# Substitutions in a minibinder against a SWIM zinc finger family protein

The target was a SWIM zinc finger family protein from Chloroflexota.

Target sequence: MKPKNIKDQQGRARHLKAYILNRNMIVVESTTTPTANHVVTVEYDSEGTIHTRCTCPWAMNGGIACAHTLAALEALAAKRGRALSFWESRDEARRQKHRTFFLAGRRSDEGLWITSRRGLLASG

Starting binder sequence: SIEENFRILKRIFLRMAGQLPPEIREEFIRELRGVRNMRELVEVLSKFPDDMTEDMRELYEFAKREVQ

All structures and changes in binding described here were computed, and none was checked by experiment.

## Leu59→Lys

Leu59, in the binder's fourth helix, rested against target Val27 and Val39. Compared with the starting design, Leu59→Lys was predicted to bind far more weakly. No reliable bound arrangement emerged, probably because burying a charge against two valines costs hydration and offers nothing in return. The starting sequence remained the working design, to be replaced only by a variant that improved on it.

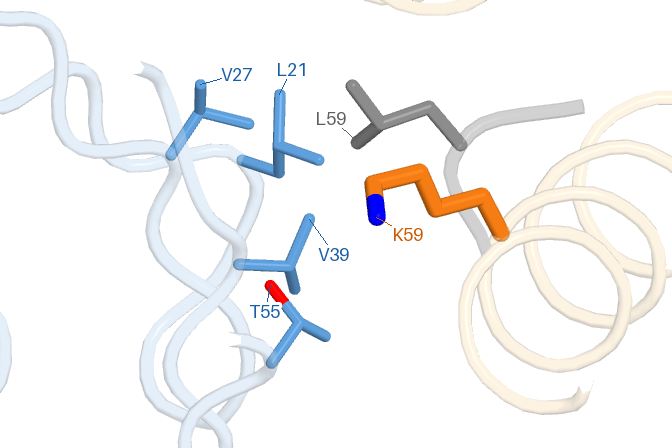
Leu59→Lys near target Val27 and Val39, with the old side chain gray, the new one orange and target residues blue. Here and below, any dashes link polar atoms that lie close in one sampled model; the description keeps to bonds found in a majority of the models.

## Leu59→Ile

The same binder leucine, lying across the two target valines, was changed to its isomer. Set against the working design, this variant was modelled as a roughly equivalent binder. Ile59 still met both valines, although binder Ile8 lost target Leu21 and binder Glu54 lost target Thr55. Hydrophobic character seemed to matter more here than branching. Leucine was retained.

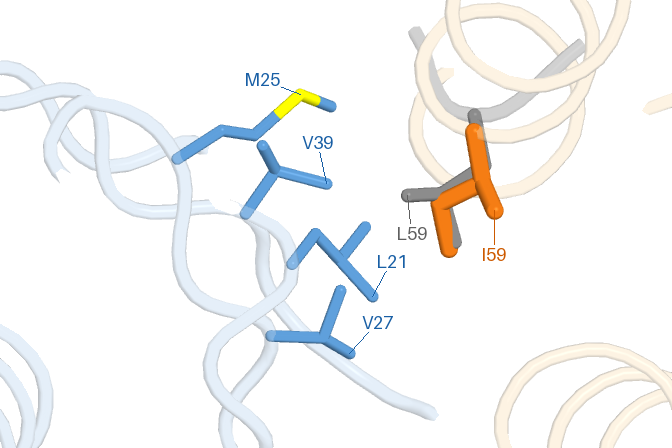
Leu59→Ile beside target Leu21, Met25, Val27 and Val39.

## Ile12→Val and Glu58→Gly

Binder Ile12, in the first helix, touched target Tyr19, Val27 and Asn37, while binder Glu58 lay on target Val39 and formed a salt bridge with Arg53. Versus the working design, the variant was expected to be the weaker binder, and it was dropped. Val12 no longer reached Tyr19, Gly58 only grazed target Met25, and binder Asp55 lost its hydrogen bond to target His38. Either truncation could have been responsible, and glycine also tends to destabilize helices.

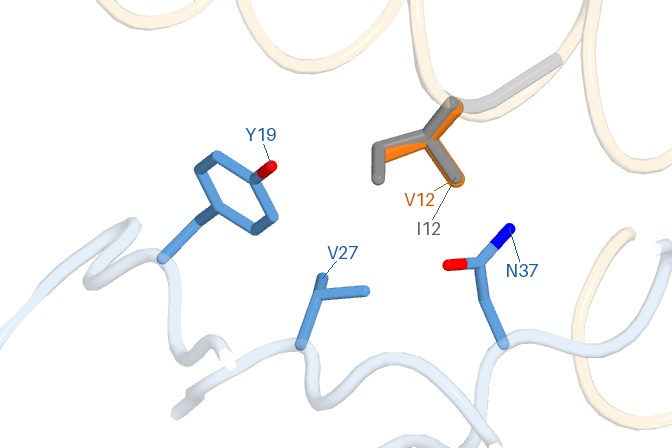
Ile12→Val beside target Tyr19, Val27 and Asn37.

## Glu58→Asp and Phe62→Val

Binder Glu58 contacted target Val39 and Arg53, and one turn along, Phe62 covered target Leu21 and Met25. Once both were shortened, the predicted interaction was severely undermined. The variant could not be placed on the target with confidence and was discarded. Losing the aromatic ring was a plausible cause, but its effect could not be separated from aspartate's shorter reach.

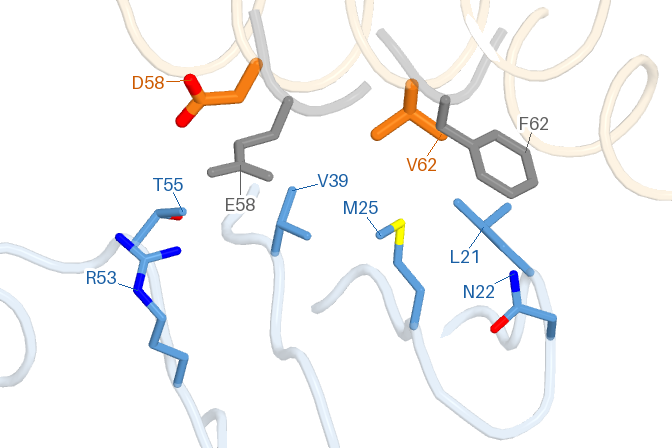
Glu58→Asp and Phe62→Val with target Leu21, Met25, Val39 and Arg53.

## Phe62→Trp

Here binder Phe62, over target Leu21 and Met25, was given a larger ring. For binding, the substitution was computed to be unfavorable. Trp62 kept both partners, but binder Asp55 lost its hydrogen bond to the backbone of target Val39. The extra bulk may have disturbed how the fourth helix sat, and phenylalanine stayed.

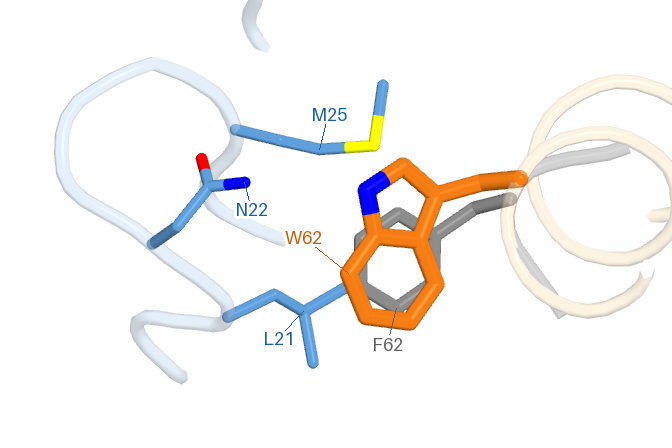
Phe62→Trp beside target Leu21, Asn22 and Met25.

## Arg65→Met

Binder Arg65, near the end of the fourth helix, only brushed target Met25. With methionine in its place, predicted binding stayed about level. Met65 made no persistent contact with the target, suggesting that the position was too peripheral to contribute much. The substitution was not kept.

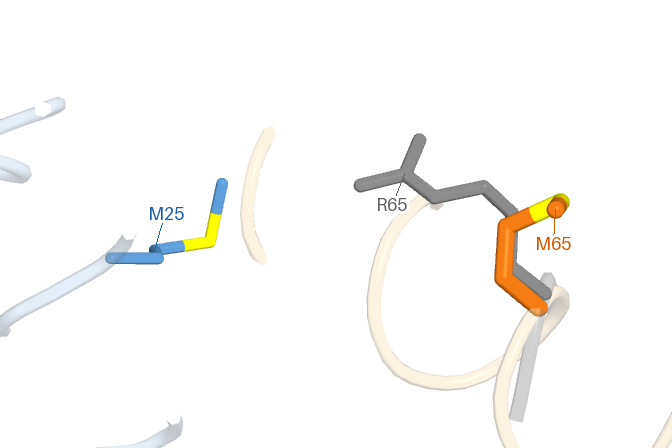
Arg65→Met near target Met25.

## Glu4→Arg and Asp55→Glu

Binder Glu4 had no stable partner on the target. Binder Asp55 leaned on target Asn37 and hydrogen-bonded to target His38, Thr55 and the Val39 backbone. Compared with the working design, predicted binding was stronger, and both substitutions were carried forward.

Glu55 lay against target Val39 and Thr55 and kept the Thr55 hydrogen bond, while Arg4 made no lasting contact in this model. Glutamate's extra methylene may have improved packing, but the charge reversal at position 4 could also have contributed.

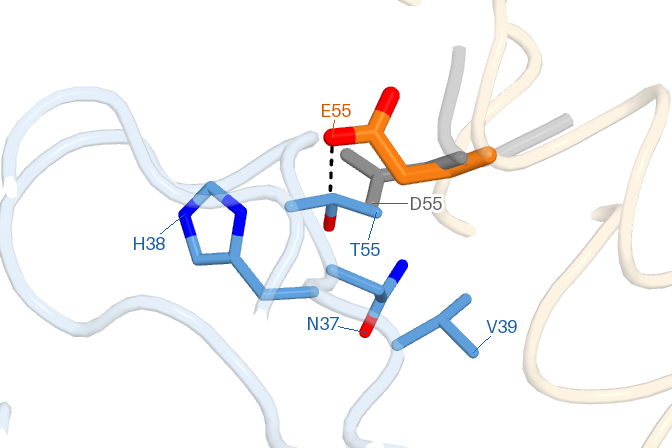
Asp55→Glu among target Asn37, His38, Val39 and Thr55.

## Glu55→Asn

The binder's new Glu55, against target Val39 and Thr55, became a shorter, neutral amide. Set against the working design, this variant was a weaker binder in the prediction. Asn55 touched Thr55 and bonded to the backbone of target Asn37, but gave up the Val39 contact and the Thr55 hydrogen bond. Glutamate, which was retained, probably helped through its reach, its charge or both.

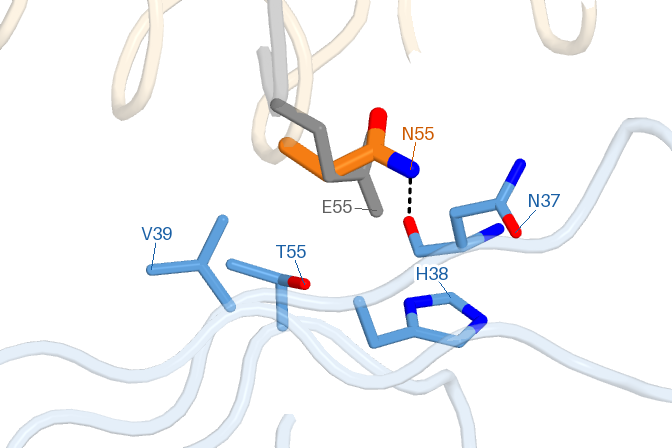
Glu55→Asn among target Asn37, His38, Val39 and Thr55.

## Arg11→Met and Asn37→Ser

Binder Arg11 lay against target Tyr19 and hydrogen-bonded to it, close to the like charge of target Lys17. The binder's own Asn37, in a loop, had no regular target contact. Versus the working design, the variant was expected to bind about equally well, and it was not adopted. Met11 still touched Tyr19. Relief of repulsion may have offset the lost hydrogen bond and the loosened contacts of nearby binder Arg15.

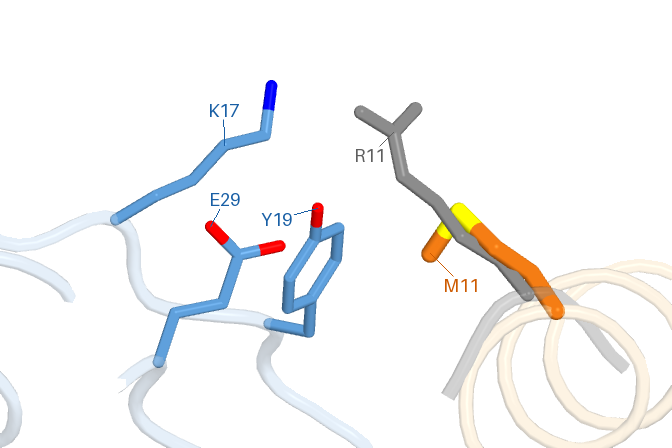
Arg11→Met near target Lys17, Tyr19 and Glu29.

## Phe62→Met

The ring of binder Phe62, on target Leu21 and Met25, was exchanged for a flexible hydrophobic chain. Once this substitution was made, the modelled interaction was greatly weakened. Met62 touched the same residues, so the contacts alone did not explain the loss. A flat, rigid ring may have fitted this surface more closely, and it was kept.

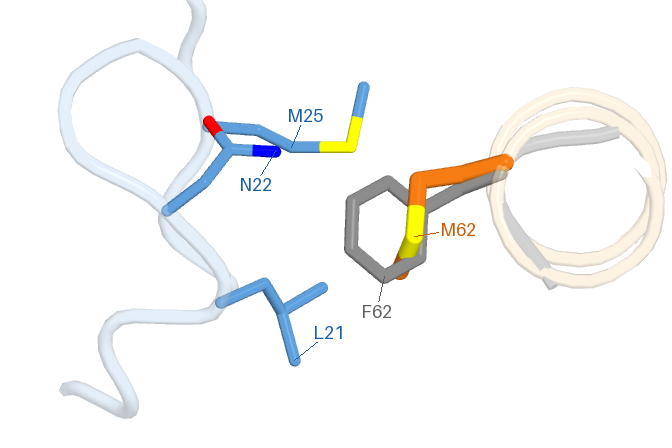
Phe62→Met beside target Leu21, Asn22 and Met25.

## Glu55→Leu and Leu59→Lys

Binder Glu55 hydrogen-bonded to target Thr55, and binder Leu59 covered target Val27 and Val39. Replacing both was predicted to be highly unfavorable. No dependable complex was obtained, and the variant was discarded. Lys59 alone had already behaved this way, so the result said little about leucine at position 55.

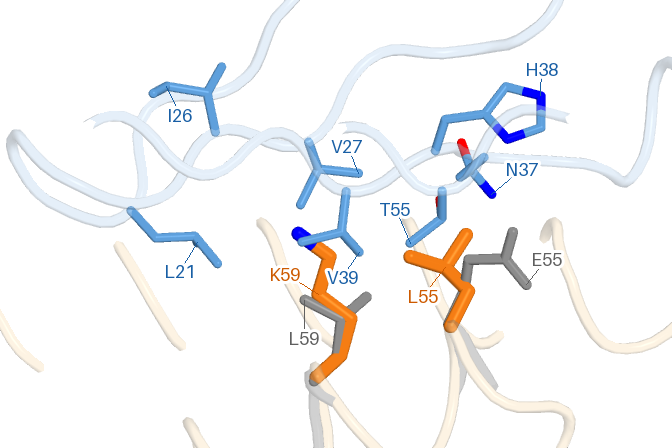
Glu55→Leu and Leu59→Lys laid onto the earlier design's pose, near target Val27, His38, Val39 and Thr55.

## Glu58→Met

In the working design, binder Glu58 engaged the target only through its salt bridge with Arg53. With Glu58→Met in place, predicted binding rose, and the variant became the working design. Met58 gave up the ion pair and settled on target Val39. Exposed salt bridges often contribute little in water, so extending the hydrophobic cover beside binder Leu59 was probably worth more.

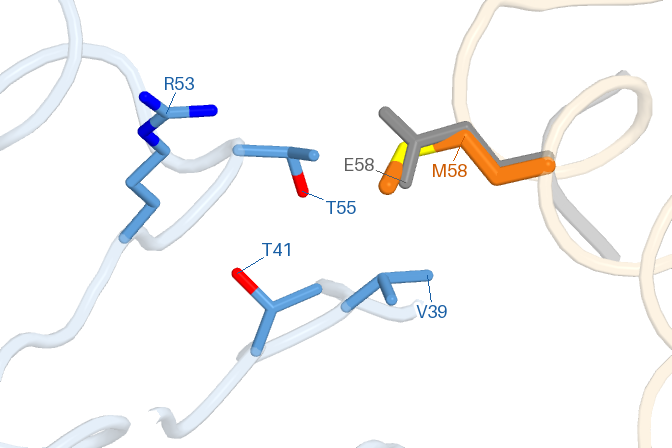
Glu58→Met near target Val39, Thr41, Arg53 and Thr55.

## Arg15→Lys and Glu55→Asn

Binder Arg15 paired with target Glu29, lay along Thr35, and hydrogen-bonded to target Asn37 and the backbone of Ser30, Pro34 and Ala36. Binder Glu55 bonded to target His38 and Thr55. Against the working design, the double substitution was computed to be weaker and was dropped.

Lys15 kept only the salt bridge, and Asn55 again turned to the target's Asn37 backbone. Because Asn55 had been detrimental by itself, lysine's share of the loss was uncertain.

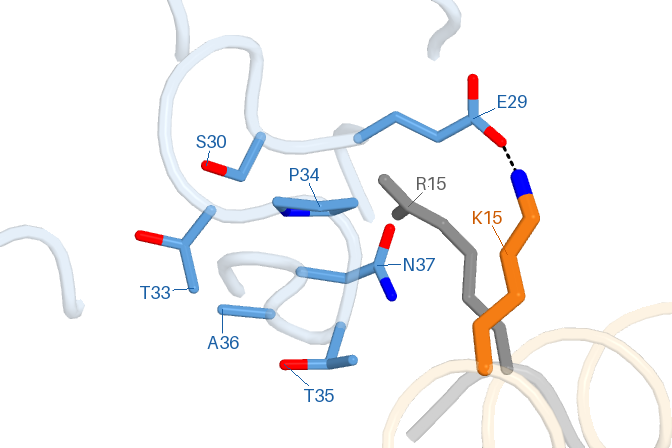
Arg15→Lys beside target Glu29, Ser30, Pro34, Thr35, Ala36 and Asn37.

## Arg11→Met and Leu41→Met

Binder Arg11 still sat on target Tyr19 near Lys17, whereas Leu41, in the binder's third helix, made no sustained target contact. Set against the working design, the variant was predicted to be a comparable binder. Met11 kept the Tyr19 packing and Met41 found no partner, suggesting again that position 11 did not need a charge. Neither substitution was retained.

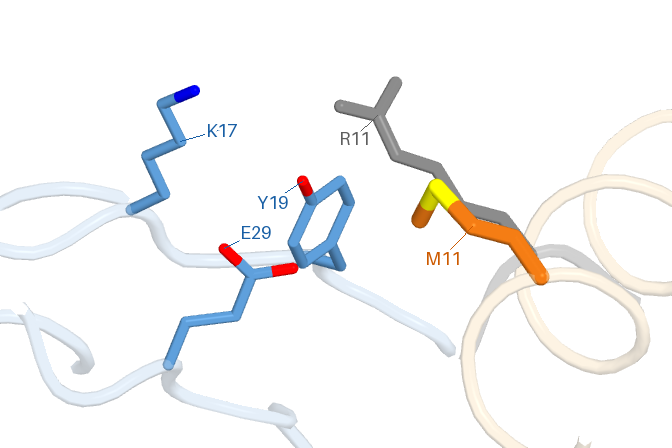
Arg11→Met with target Lys17, Tyr19 and Glu29.

## Arg15→His

Binder Arg15, with its salt bridge to target Glu29 and its bonds to the adjoining loop, was now changed alone. Versus the working design, the histidine variant was expected to be about as good a binder. His15 lost the salt bridge and backbone bonds, but still lay against target Glu29 and Thr35 and bonded to target Asn37. Those surviving contacts, which lysine had lacked, may have been the more valuable ones. Arginine stayed.

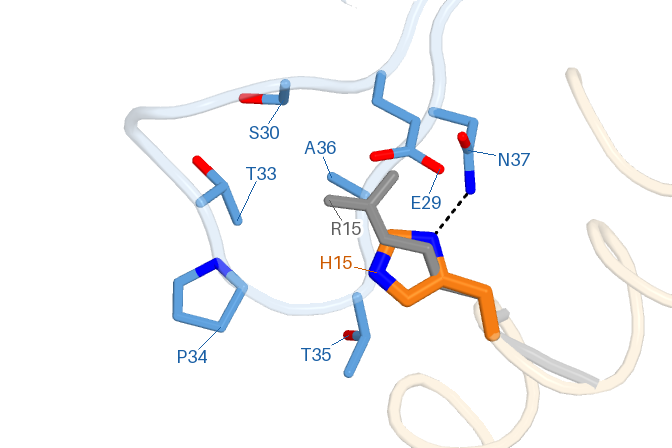
Arg15→His beside target Glu29, Thr35 and Asn37.

## Asn5→Arg

Binder Asn5 touched target Leu21 and hydrogen-bonded to its backbone. Once it became arginine, the computed interaction was undermined, and the variant was set aside. Arg5 still touched Leu21 but lost the bond. The short amide apparently met the target strand at a distance that the longer side chain could not match.

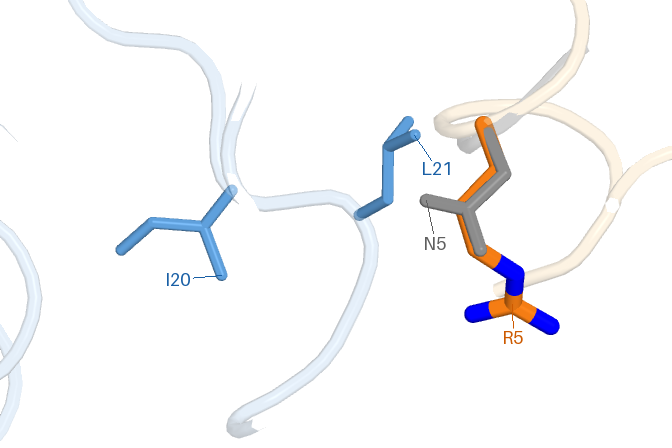
Asn5→Arg beside target Ile20 and Leu21.

## Ile12→Leu and Gln19→Asn

Binder Ile12 sat among target Tyr19, Val27 and Asn37, and binder Gln19 rested on target Thr35 and Ala36. Together the substitutions were modelled as unfavorable and were not kept. Leu12 lost target Asn37, and although Asn19 gained hydrogen bonds to Thr35, binder Arg15 lost part of its hold on that loop. Poorer shape matching at either position could have outweighed the new bonds.

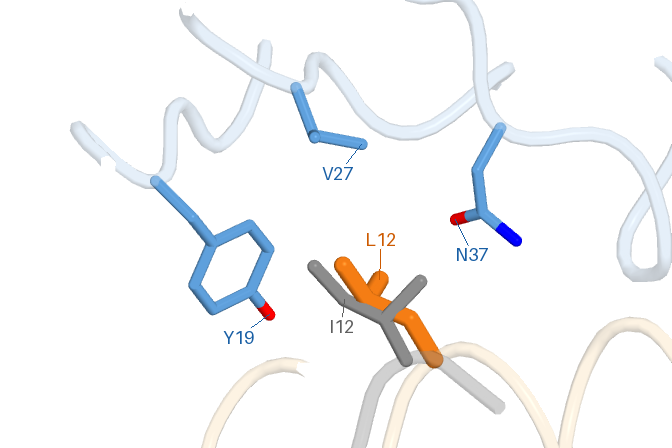
Ile12→Leu among target Tyr19, Val27 and Asn37.

## Arg4→Lys and Glu54→Leu

By now binder Arg4 hydrogen-bonded to the backbone of target Ile20, while binder Glu54 only skimmed target Met60. With both substitutions in place, predicted binding rose, and both were carried forward. Lys4 preserved the backbone bond, and Leu54 lay against target Thr55. Nonpolar contact with that threonine was a plausible source of the gain, though neither change was tested alone.

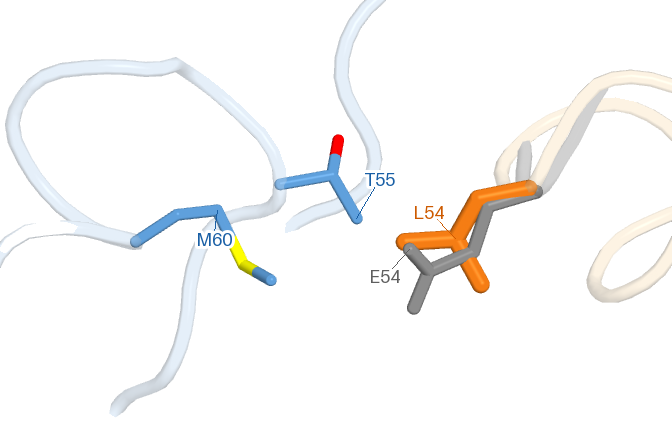
Glu54→Leu near target Thr55 and Met60.

## Asn5→Asp

Binder Asn5, still bonded to the backbone of target Leu21, was replaced by an acid of similar size. Compared with the working design, predicted binding was weaker, so asparagine stayed. Asp5 lost the bond and scarcely reached Leu21. As with arginine, the backbone bond seemed to matter, and it probably failed here because a carboxylate cannot donate to a carbonyl.

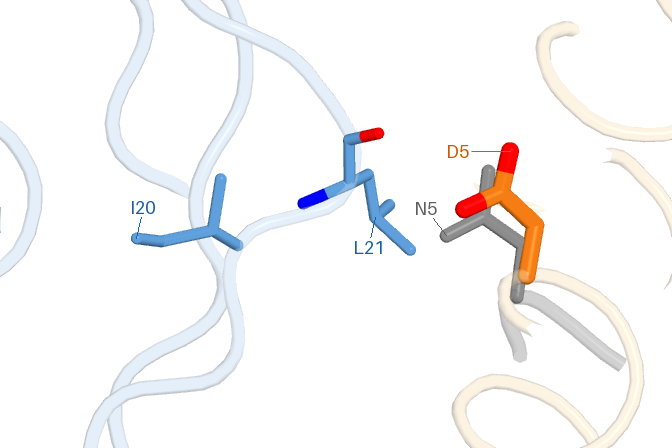
Asn5→Asp beside target Ile20 and Leu21.

## The resulting design and the target's preferences

The best design carried Glu4→Lys, Glu54→Leu, Asp55→Glu and Glu58→Met. It was predicted to bind far more strongly than the starting design, through a confidently modelled interface.

Final binder sequence: SIEKNFRILKRIFLRMAGQLPPEIREEFIRELRGVRNMRELVEVLSKFPDDMTLEMRMLYEFAKREVQ

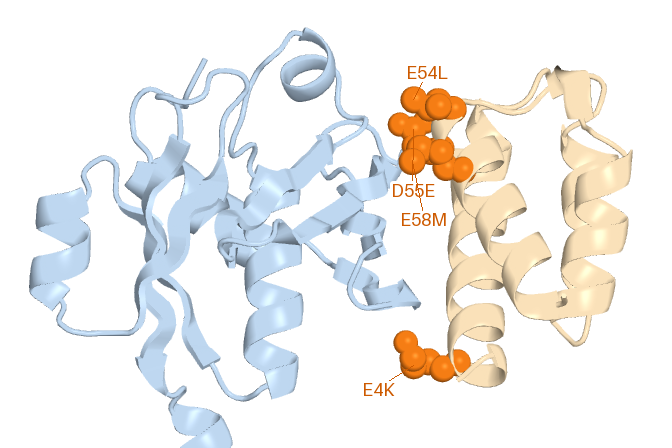
The whole final complex, with the target pale blue, the binder pale orange and side chains that differ from the start as orange spheres.

The predictions favored hydrophobic cover over the target's strands at Tyr19, Leu21, Met25, Val27 and Val39. The binder supplied it with Ile8, Leu9 and Ile12 on its first helix and, on its fourth, methionine at 58, leucine or isoleucine at 59, and phenylalanine at 62.

Around that core, they favored binder Asn5 for the target's Leu21 backbone, Glu55 for target His38 and Thr55, and arginine or histidine at 15 for target Glu29 and the adjoining loop. Binder Lys4 and Leu54 were favored as a pair, while positions 11 and 65 tolerated methionine.

The predictions argued most strongly against lysine at binder position 59 and against losing the ring at 62. They also disfavored enlarging that ring, replacing Asn5 with arginine or aspartate, and putting asparagine at 55. Changes to Ile12 looked costly too, though they were only tried alongside other substitutions.